Side-chain replacements in a nanobody against a Drosophila cubilin CUB domain

The target is a CUB domain from the cubilin homolog of Drosophila melanogaster. Its binding site spans several strands and neighboring loops, offering both hydrophobic side chains and exposed backbone to a 116-residue nanobody.

Target sequence: CDEKISLNGSSRYVYSKFNNAGGYQNDLDCQIVFRVNPDQQISVEFSNFHVQDTDGCRSDYVELRDGGGTFADIIGRFCGQNQPPTLRTTRHTLYMRFVTDNKVTDTGFQVTINAI

Starting nanobody: EVQLVESGGGQVETGGSLRLSCQASGSVSSIYAMAWFRQRPGKEREFVATIYIRKPYETYGSSVKGRFTISRDNAKSTVYLQMNSLKPEDTAVYYCYALLNLSQSWGQGTQVTVSS

Predicted starting complex, target first:
Amino acid sequence: CDEKISLNGSSRYVYSKFNNAGGYQNDLDCQIVFRVNPDQQISVEFSNFHVQDTDGCRSDYVELRDGGGTFADIIGRFCGQNQPPTLRTTRHTLYMRFVTDNKVTDTGFQVTINAI
Amino acid sequence: EVQLVESGGGQVETGGSLRLSCQASGSVSSIYAMAWFRQRPGKEREFVATIYIRKPYETYGSSVKGRFTISRDNAKSTVYLQMNSLKPEDTAVYYCYALLNLSQSWGQGTQVTVSS
Repeated sequence: CDEKISLNGSSRYVYSKFNNAGGYQNDLDCQIVFRVNPDQQISVEFSNFHVQDTDGCRSDYVELRDGGGTFADIIGRFCGQNQPPTLRTTRHTLYMRFVTDNKVTDTGFQVTINAI
Repeated sequence: EVQLVESGGGQVETGGSLRLSCQASGSVSSIYAMAWFRQRPGKEREFVATIYIRKPYETYGSSVKGRFTISRDNAKSTVYLQMNSLKPEDTAVYYCYALLNLSQSWGQGTQVTVSS
């Protein structure tokens, strides 16, 4: 499940697809690219972050990259019950990958994207 | 591998100020960003502030913006959290956090208590 989301002049966008009280789906490999205006950067804020931690994020994780694809510099890889810190890109695109396995899930996360 | 040691916690009256310190050791050149989180009684750990080690960016949680300031001294491998205008709601264990590309490190925490 791949998405490209442009804020189109809005300063704020809330992405909630994986925020699910009944648990996120198994066997996901979803890649989402957020885009703001070329003269802007992106602030990334997580909330309600509950992603299964198996062997240090080996199975379920959220990966962020500073740019628009898999070639971009990695910002970090996150799982568990502690939300990632609010982070900022140097570019006008943010790559987010959500990977899940075929086992236990959790309630997921919401991410708020701010153009700055 | 990075080790983090917090200091500067204690008791202070409402309206007062405290400055927390976090000294990093080990592979400190690998640190991309440092952050503060806090855990209030009966609550989940929540984001407070992020500072980038090699870039002039900081981010703040909404509940502390305007009152707390994160700063760094790269020569001492130390990050600071200046907490002003403290409220009873700021009572928490404060944790230092270091973000490396594929891993994170946490400090042991320091208690801050704000009395009425």

All structures and changes in binding described here come from computation, not measurement. Numbering runs sequentially along each chain and follows no antibody scheme. Each candidate is made from the template, the best design so far, and every replacement is in the binder.

1. Y52F/K55L/L100Q alters CDR2 and CDR3. Tyr52 packs against target Arg88 and hydrogen-bonds to its backbone, Lys55 rests on target Thr90, and Leu100 grazes target Ile75. In the prediction, these replacements seem inconsequential for binding, and the starting design remains the template. Phe52 lies against target Leu87 and Arg88, Leu55 still meets Thr90, and binder Tyr32 now bonds to the Arg88 backbone, perhaps compensating for the lost hydroxyl.

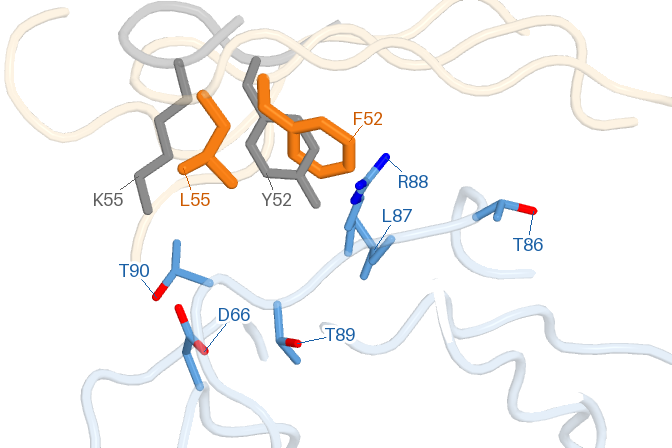
Y52F and K55L near target Leu87, Arg88 and Thr90, with old side chains gray, new ones orange and target residues blue. These views use one predicted model apiece and draw its polar contacts as dashes; the text counts only contacts that most of the models share.

2. Y52K/Y97L/L99I changes Tyr52, beside target Arg88, and two CDR3 residues: Tyr97, on target Pro85, and Leu99, against target Phe78 and Leu87. Once these are introduced, the nanobody is predicted to become a much weaker binder. No reliable complex emerges. Removing two aromatic rings and placing a positive charge near Arg88 may both be costly.

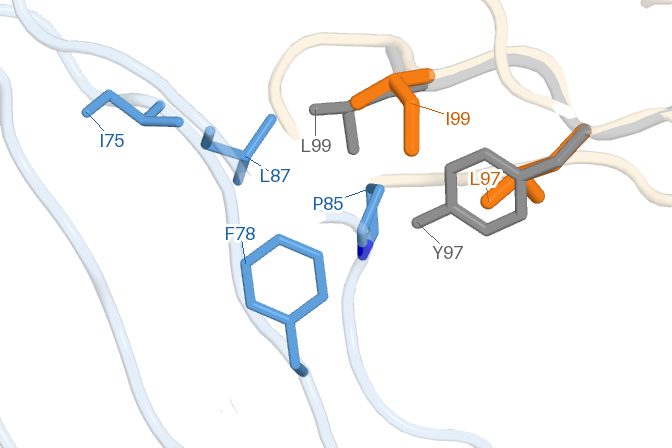
L99I and Y97L, overlaid on the template's pose, near target Phe78, Pro85 and Leu87.

3. Y52F/L100Q/S103R removes the Tyr52 hydroxyl that bonds to target Arg88 and replaces Leu100, which brushes target Ile75, and Ser103, which has no stable contact. Relative to the template, the modelled interaction is neither stronger nor weaker, so nothing is kept. Phe52 again meets target Leu87 and Arg88, while Gln100 and Arg103 find no lasting partner, which may explain the lack of change.

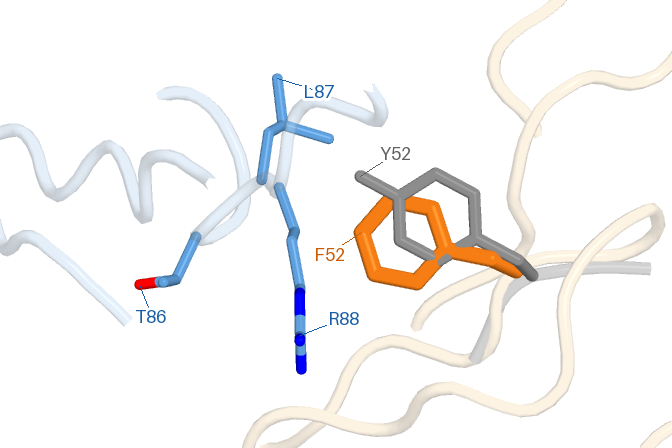
Y52F beside target Thr86, Leu87 and Arg88.

4. T50I/Y57L/Y97F removes three hydroxyls. In CDR2, Thr50 hydrogen-bonds to the backbone of target Thr86, and Tyr57 bonds to target Gln41 while leaning on Arg88; in CDR3, Tyr97 covers target Pro85. In comparison to the template, this candidate shows a large loss of predicted affinity. Its placement is uncertain, but neither isoleucine nor leucine can supply the original side-chain hydrogen bonds.

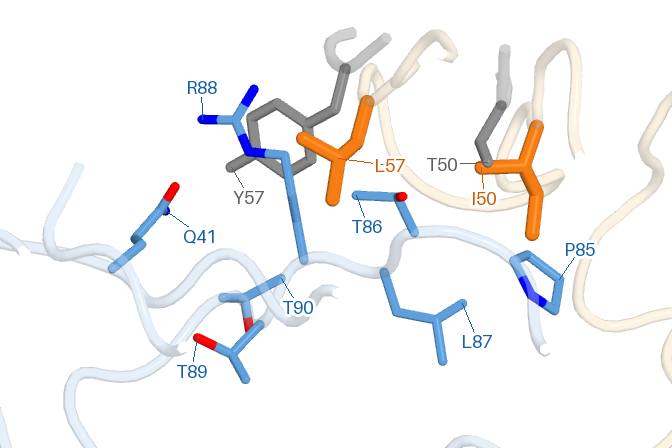
Y57L and T50I near target Gln41, Thr86 and Arg88.

5. Y57L/T59R/L99R replaces Tyr57, on target Gln41 and Arg88; Thr59, bonded to the backbone of target Thr86; and Leu99, on target Phe78 and Leu87. Following these replacements, the nanobody is expected to bind far less tightly. It has no dependable pose. A charged arginine plausibly fits poorly into the hydrophobic patch that holds Leu99.

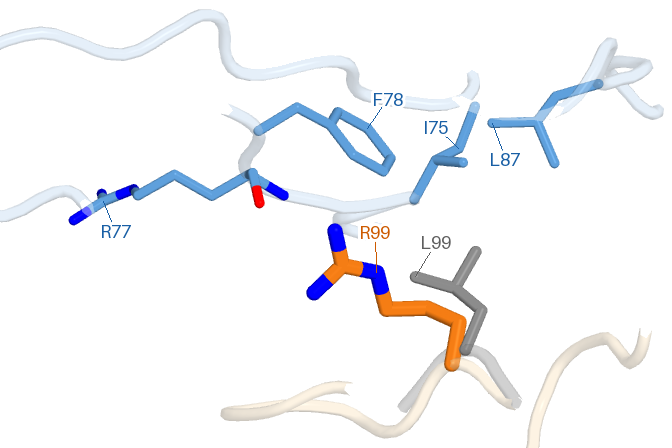
L99R, overlaid on the template's pose, among target Ile75, Arg77, Phe78 and Leu87.

6. Y52I/T59I/L100S replaces Tyr52 and Thr59, which bond to the target backbone at Arg88 and Thr86 respectively, and Leu100, at the edge of target Ile75. The combination seems favorable to predicted binding and becomes the template. Ile59 extends across target Thr86, Leu87 and Arg88, Ile52 touches the target only lightly, and binder Tyr32 gains a bond to the Arg88 backbone. Broader packing may help, although no single replacement can be credited.

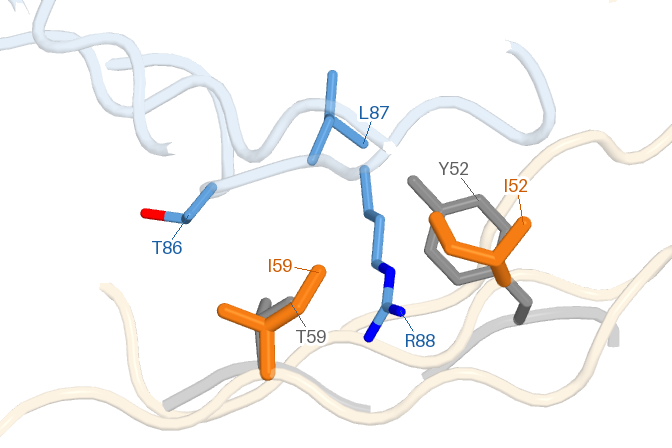
T59I and Y52I along target Thr86, Leu87 and Arg88.

7. Y32H/I52D/K55L reaches into CDR1, where Tyr32 contacts target Ile75 and hydrogen-bonds to Asp66 and the Arg88 backbone. Ile52 skims target Leu87 and Arg88, and Lys55 meets Thr90. With these replacements in place, the nanobody becomes a far weaker binder in the model. No convincing arrangement is found. Histidine may be too short to preserve the bonds of Tyr32, and aspartate may be unwelcome beside Leu87.

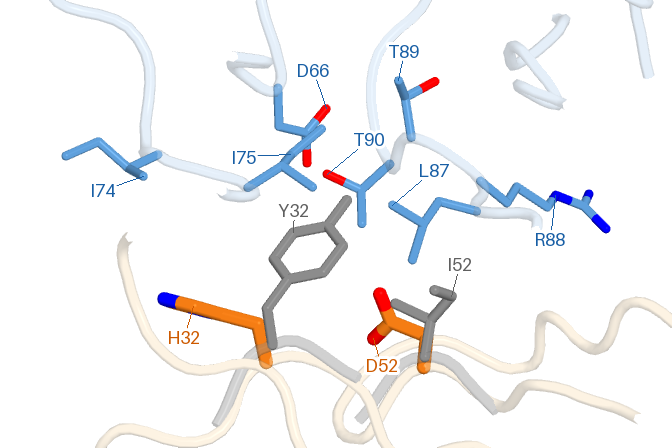
Y32H and I52D, overlaid on the template's pose, near target Asp66, Ile75, Leu87 and Arg88.

8. I52Y/Y57G/L99F changes Ile52, lightly touching target Leu87 and Arg88; Tyr57, on Arg88; and Leu99, on Phe78 and Leu87. Relative to the template, this makes the computed interaction much weaker. The new contacts cannot be assigned reliably. Glycine removes the ring that covers Arg88, and phenylalanine may crowd the space that suits leucine.

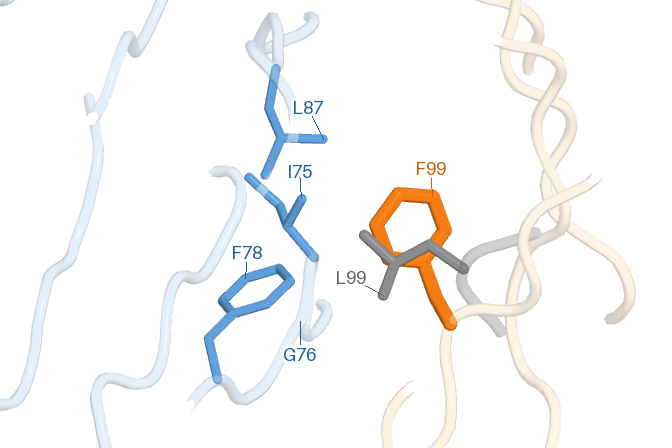
L99F among target Ile75, Gly76, Phe78 and Leu87.

9. I52F/K55L/N101G replaces Ile52, which skims target Leu87 and Arg88; Lys55, on target Thr90; and Asn101 of CDR3, which brushes target Ile74 through Gly76. Compared with the template, this candidate shows a gain in predicted affinity and takes its place. Phe52 packs more fully against Leu87 and Arg88, Leu55 retains Thr90, and Gly101 stays in glancing contact. The ring may fill space left by isoleucine, while glycine may ease the turn of CDR3.

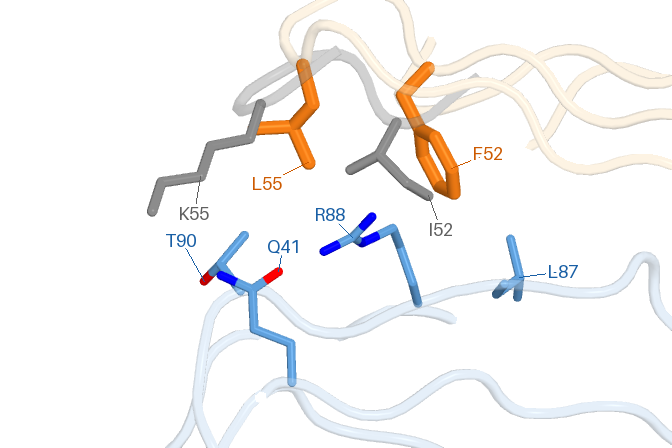
I52F and K55L near target Leu87, Arg88 and Thr90.

10. F52Y/L55G/I59T stays within CDR2, where Phe52 contacts target Leu87 and Arg88, Leu55 contacts Thr90, and Ile59 spans Thr86 through Arg88. After these replacements, the binder is expected to hold the target far less tightly. Tyr52 adds a bond to the Arg88 backbone, but Gly55 loses contact and Thr59 reaches only Thr86. The lost packing probably outweighs the added bond.

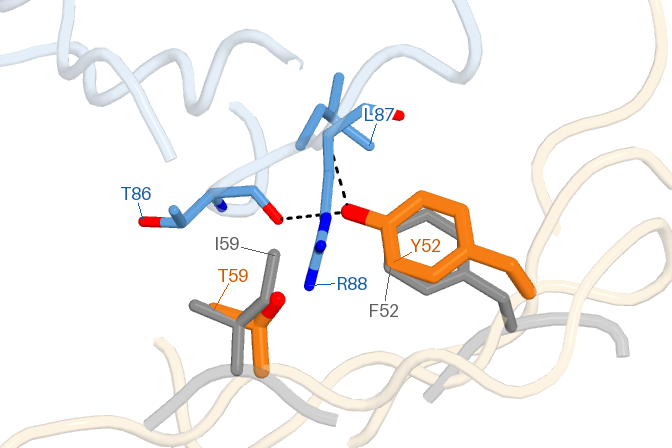
F52Y and I59T beside target Thr86, Leu87 and Arg88.

11. I53P/I59T/S103R replaces Ile59, lying across target Thr86 through Arg88, along with Ile53 and Ser103, neither of which has a stable target contact. Placed in the template, the set seems favorable to modelled binding, and it is carried forward. Thr59 touches only Thr86, and Pro53 and Arg103 make no persistent contact. However, binder Thr50 now packs against Thr86, Leu55 reaches Arg88, and the backbone of binder Pro56 hydrogen-bonds to Arg88. Pro53 may help by shaping CDR2, though its effect is not isolated.

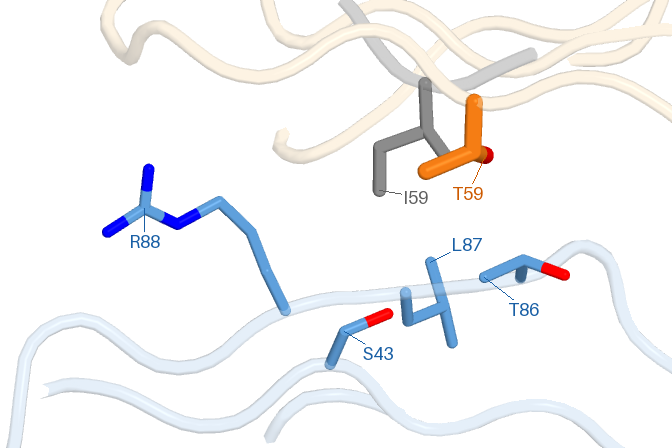
I59T near target Ser43, Thr86, Leu87 and Arg88.

12. F52Y/S100I/R103S changes Phe52, against target Leu87 and Arg88, and two CDR3 residues without steady partners. Once these are introduced, the nanobody becomes a much weaker predicted binder. Tyr52 bonds to the Arg88 backbone but loses the ring's packing, and the recently gained contacts of binder Thr50, Leu55 and Pro56 disappear. Accommodating the hydroxyl may shift CDR2 in this template.

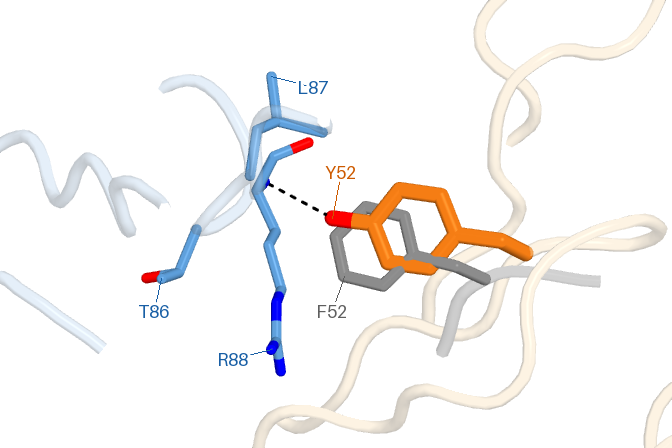
F52Y next to target Thr86, Leu87 and Arg88.

13. T50N/Y97V/G101V replaces Thr50, bonded to and packed against target Thr86; Tyr97, on target Pro85; and Gly101, grazing target Ile74 through Gly76. Relative to the template, the predicted interaction becomes far weaker. No trustworthy pose results. Valine may be too small to stand in for Tyr97 and too restrictive for the loop at position 101.

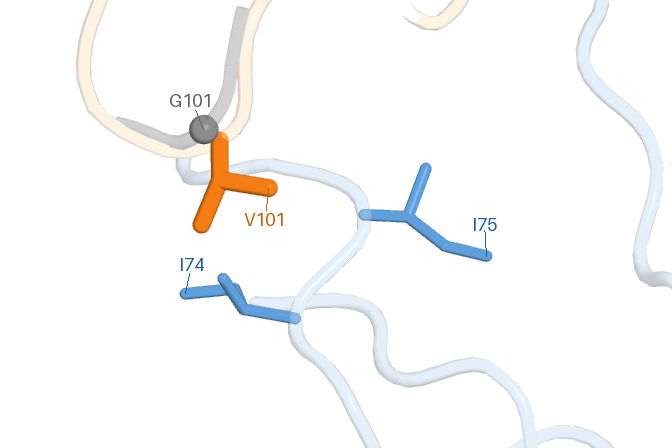
G101V, overlaid on the template's pose, beside target Ile74 and Ile75.

14. F52Y/Y57F/G101K changes Phe52, on target Leu87 and Arg88; Tyr57, on target Ser43, Arg88 and Ile116; and Gly101, near target Ile74 through Gly76. In comparison to the template, this binder shows a large loss of computed affinity. Lys101 meets Ile74, but Phe57 keeps only Arg88, and Tyr52 again trades packing for a backbone bond. Binder Thr50, Leu55 and Pro56 lose the same contacts as in candidate 12, casting suspicion on the shared F52Y.

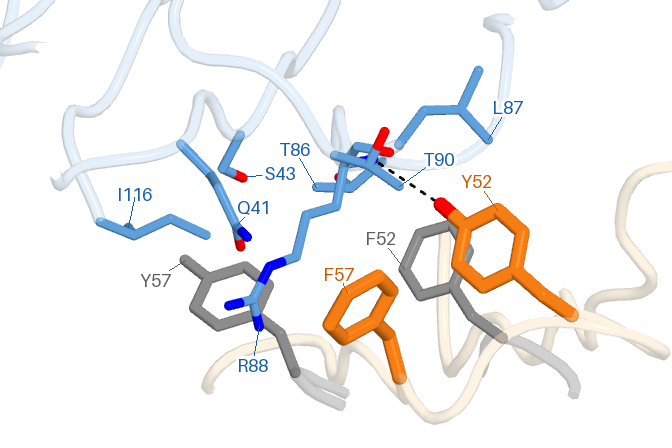
F52Y and Y57F near target Ser43, Leu87, Arg88 and Ile116.

15. F52L/Y97R/G101L removes the rings that cover target Leu87, Arg88 and Pro85, and adds a side chain where Gly101 passes target Ile74 through Gly76. Following these replacements, the nanobody is predicted to bind much less tightly. The model settles on no clear complex, so lost aromatic packing and a crowded CDR3 are only possible explanations.

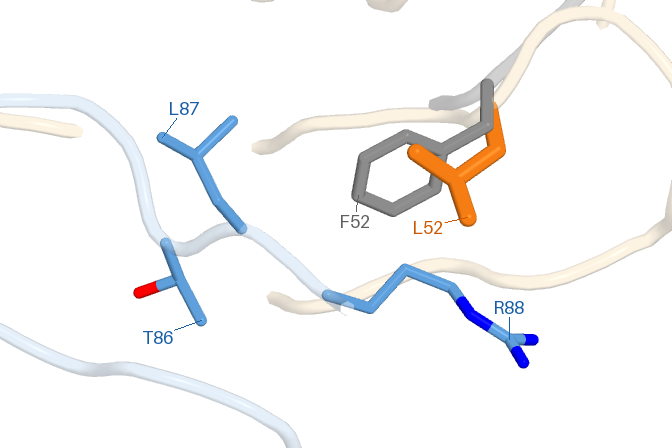
F52L, overlaid on the template's pose, beside target Thr86, Leu87 and Arg88.

16. Y32N/Y57T/Y97L replaces three tyrosines: Tyr32, on target Ile75 and bonded to the Arg88 backbone; Tyr57, on target Ser43, Arg88 and Ile116; and Tyr97, on target Pro85. The set seems strongly unfavorable to predicted binding. Asn32 bonds to the Ile75 backbone, Thr57 retains only Arg88, and Leu97 still meets Pro85, while binder Leu55 and Pro56 let go of Arg88. The smaller side chains probably cover the surface less well.

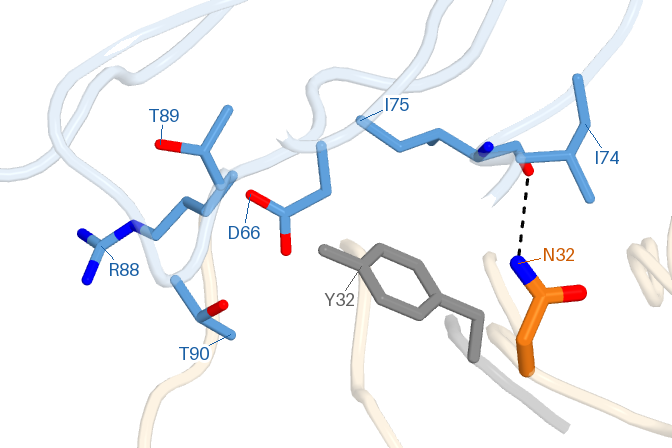
Y32N near target Asp66, Ile75 and Arg88.

17. Y57I/L99N/L102I changes Tyr57, on target Ser43, Arg88 and Ile116, and two CDR3 leucines: Leu99, on target Ile75, Phe78 and Leu87, and Leu102, on target Ile74 and Arg77. Once these are made, the nanobody is expected to be a far weaker binder. Its position on the target is unresolved. Polar asparagine is probably a poor match for the hydrophobic surroundings of Leu99, and losing the Tyr57 ring may add to the cost.

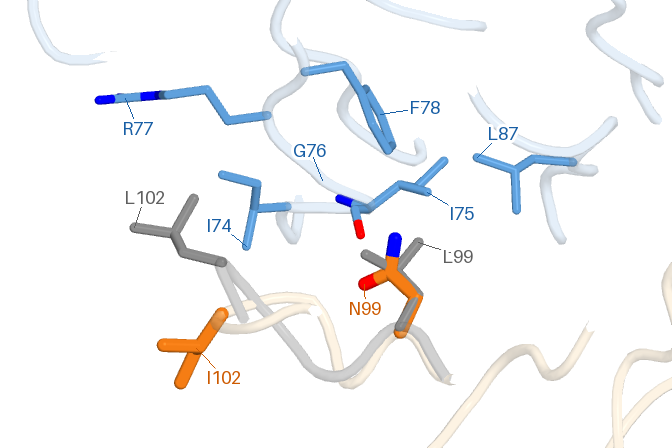
L99N and L102I, overlaid on the template's pose, near target Ile74, Ile75, Arg77, Phe78 and Leu87.

18. Y97F/L99V/L102G trims Tyr97, on target Pro85; Leu99, on target Ile75, Phe78 and Leu87; and Leu102, on target Ile74 and Arg77. Relative to the template, this makes the modelled interaction much weaker. The binder adopts a different pose, with Phe97 on target Phe18 and Gly22, Val99 on target Phe18 and Thr107, and the Gly102 backbone bonded to target His50. The move suggests that the trimmed CDR3 no longer anchors it at the original site.

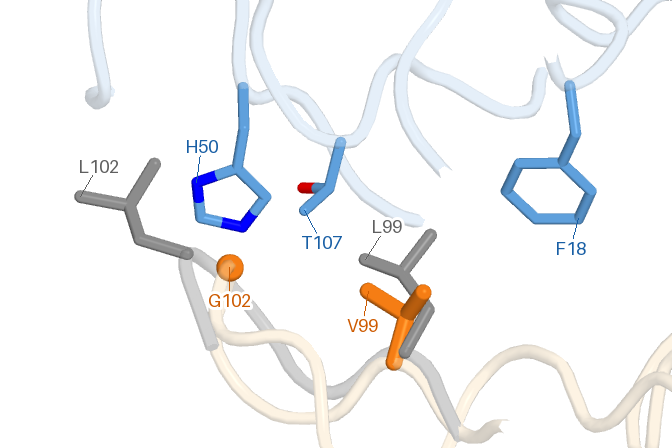
L99V and L102G near target Phe18, His50 and Thr107, with the template overlaid on the candidate's pose.

The best design is candidate 11, predicted to bind far better than the starting nanobody. It carries Y52F/I53P/K55L/L100S/N101G/S103R, accumulated through candidates 6, 9 and 11, with position 59 back at threonine.

Final nanobody: EVQLVESGGGQVETGGSLRLSCQASGSVSSIYAMAWFRQRPGKEREFVATIFPRLPYETYGSSVKGRFTISRDNAKSTVYLQMNSLKPEDTAVYYCYALSGLRQSWGQGTQVTVSS

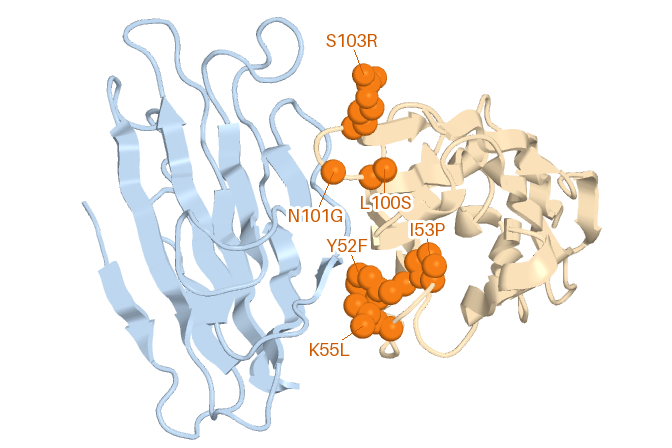
The whole final complex, with the target pale blue, the binder pale orange and side chains that differ from the start as orange spheres.

The predictions favor a binder that covers two adjoining parts of this target. Along target Thr86 to Thr90, they favor a small hydrogen-bonding residue at binder position 50, phenylalanine at 52, leucine at 55 and tyrosine at 57, with Tyr32 and the Pro56 backbone bonding to target Arg88. Pro53 may support that arrangement, and both threonine and isoleucine appear at position 59 in improved designs. Across target Ile74 to Phe78, Pro85 and Leu87, they favor binder Tyr97, Leu99 and Leu102, with glycine at 101. Framework Phe37 and Phe47 also cover target Pro85, and binder Gln104 bonds to the backbone of target Arg77.

The predictions disfavor charge at binder position 52, or a return to tyrosine there in the later templates, as well as polar residues at 99 and bulky ones at 101. Every candidate replacing Tyr32, Thr50, Tyr57, Tyr97, Leu99 or Leu102 fares much worse in the model. Because those replacements always come in combination, these residues are best preserved as a group, with their individual contributions unresolved.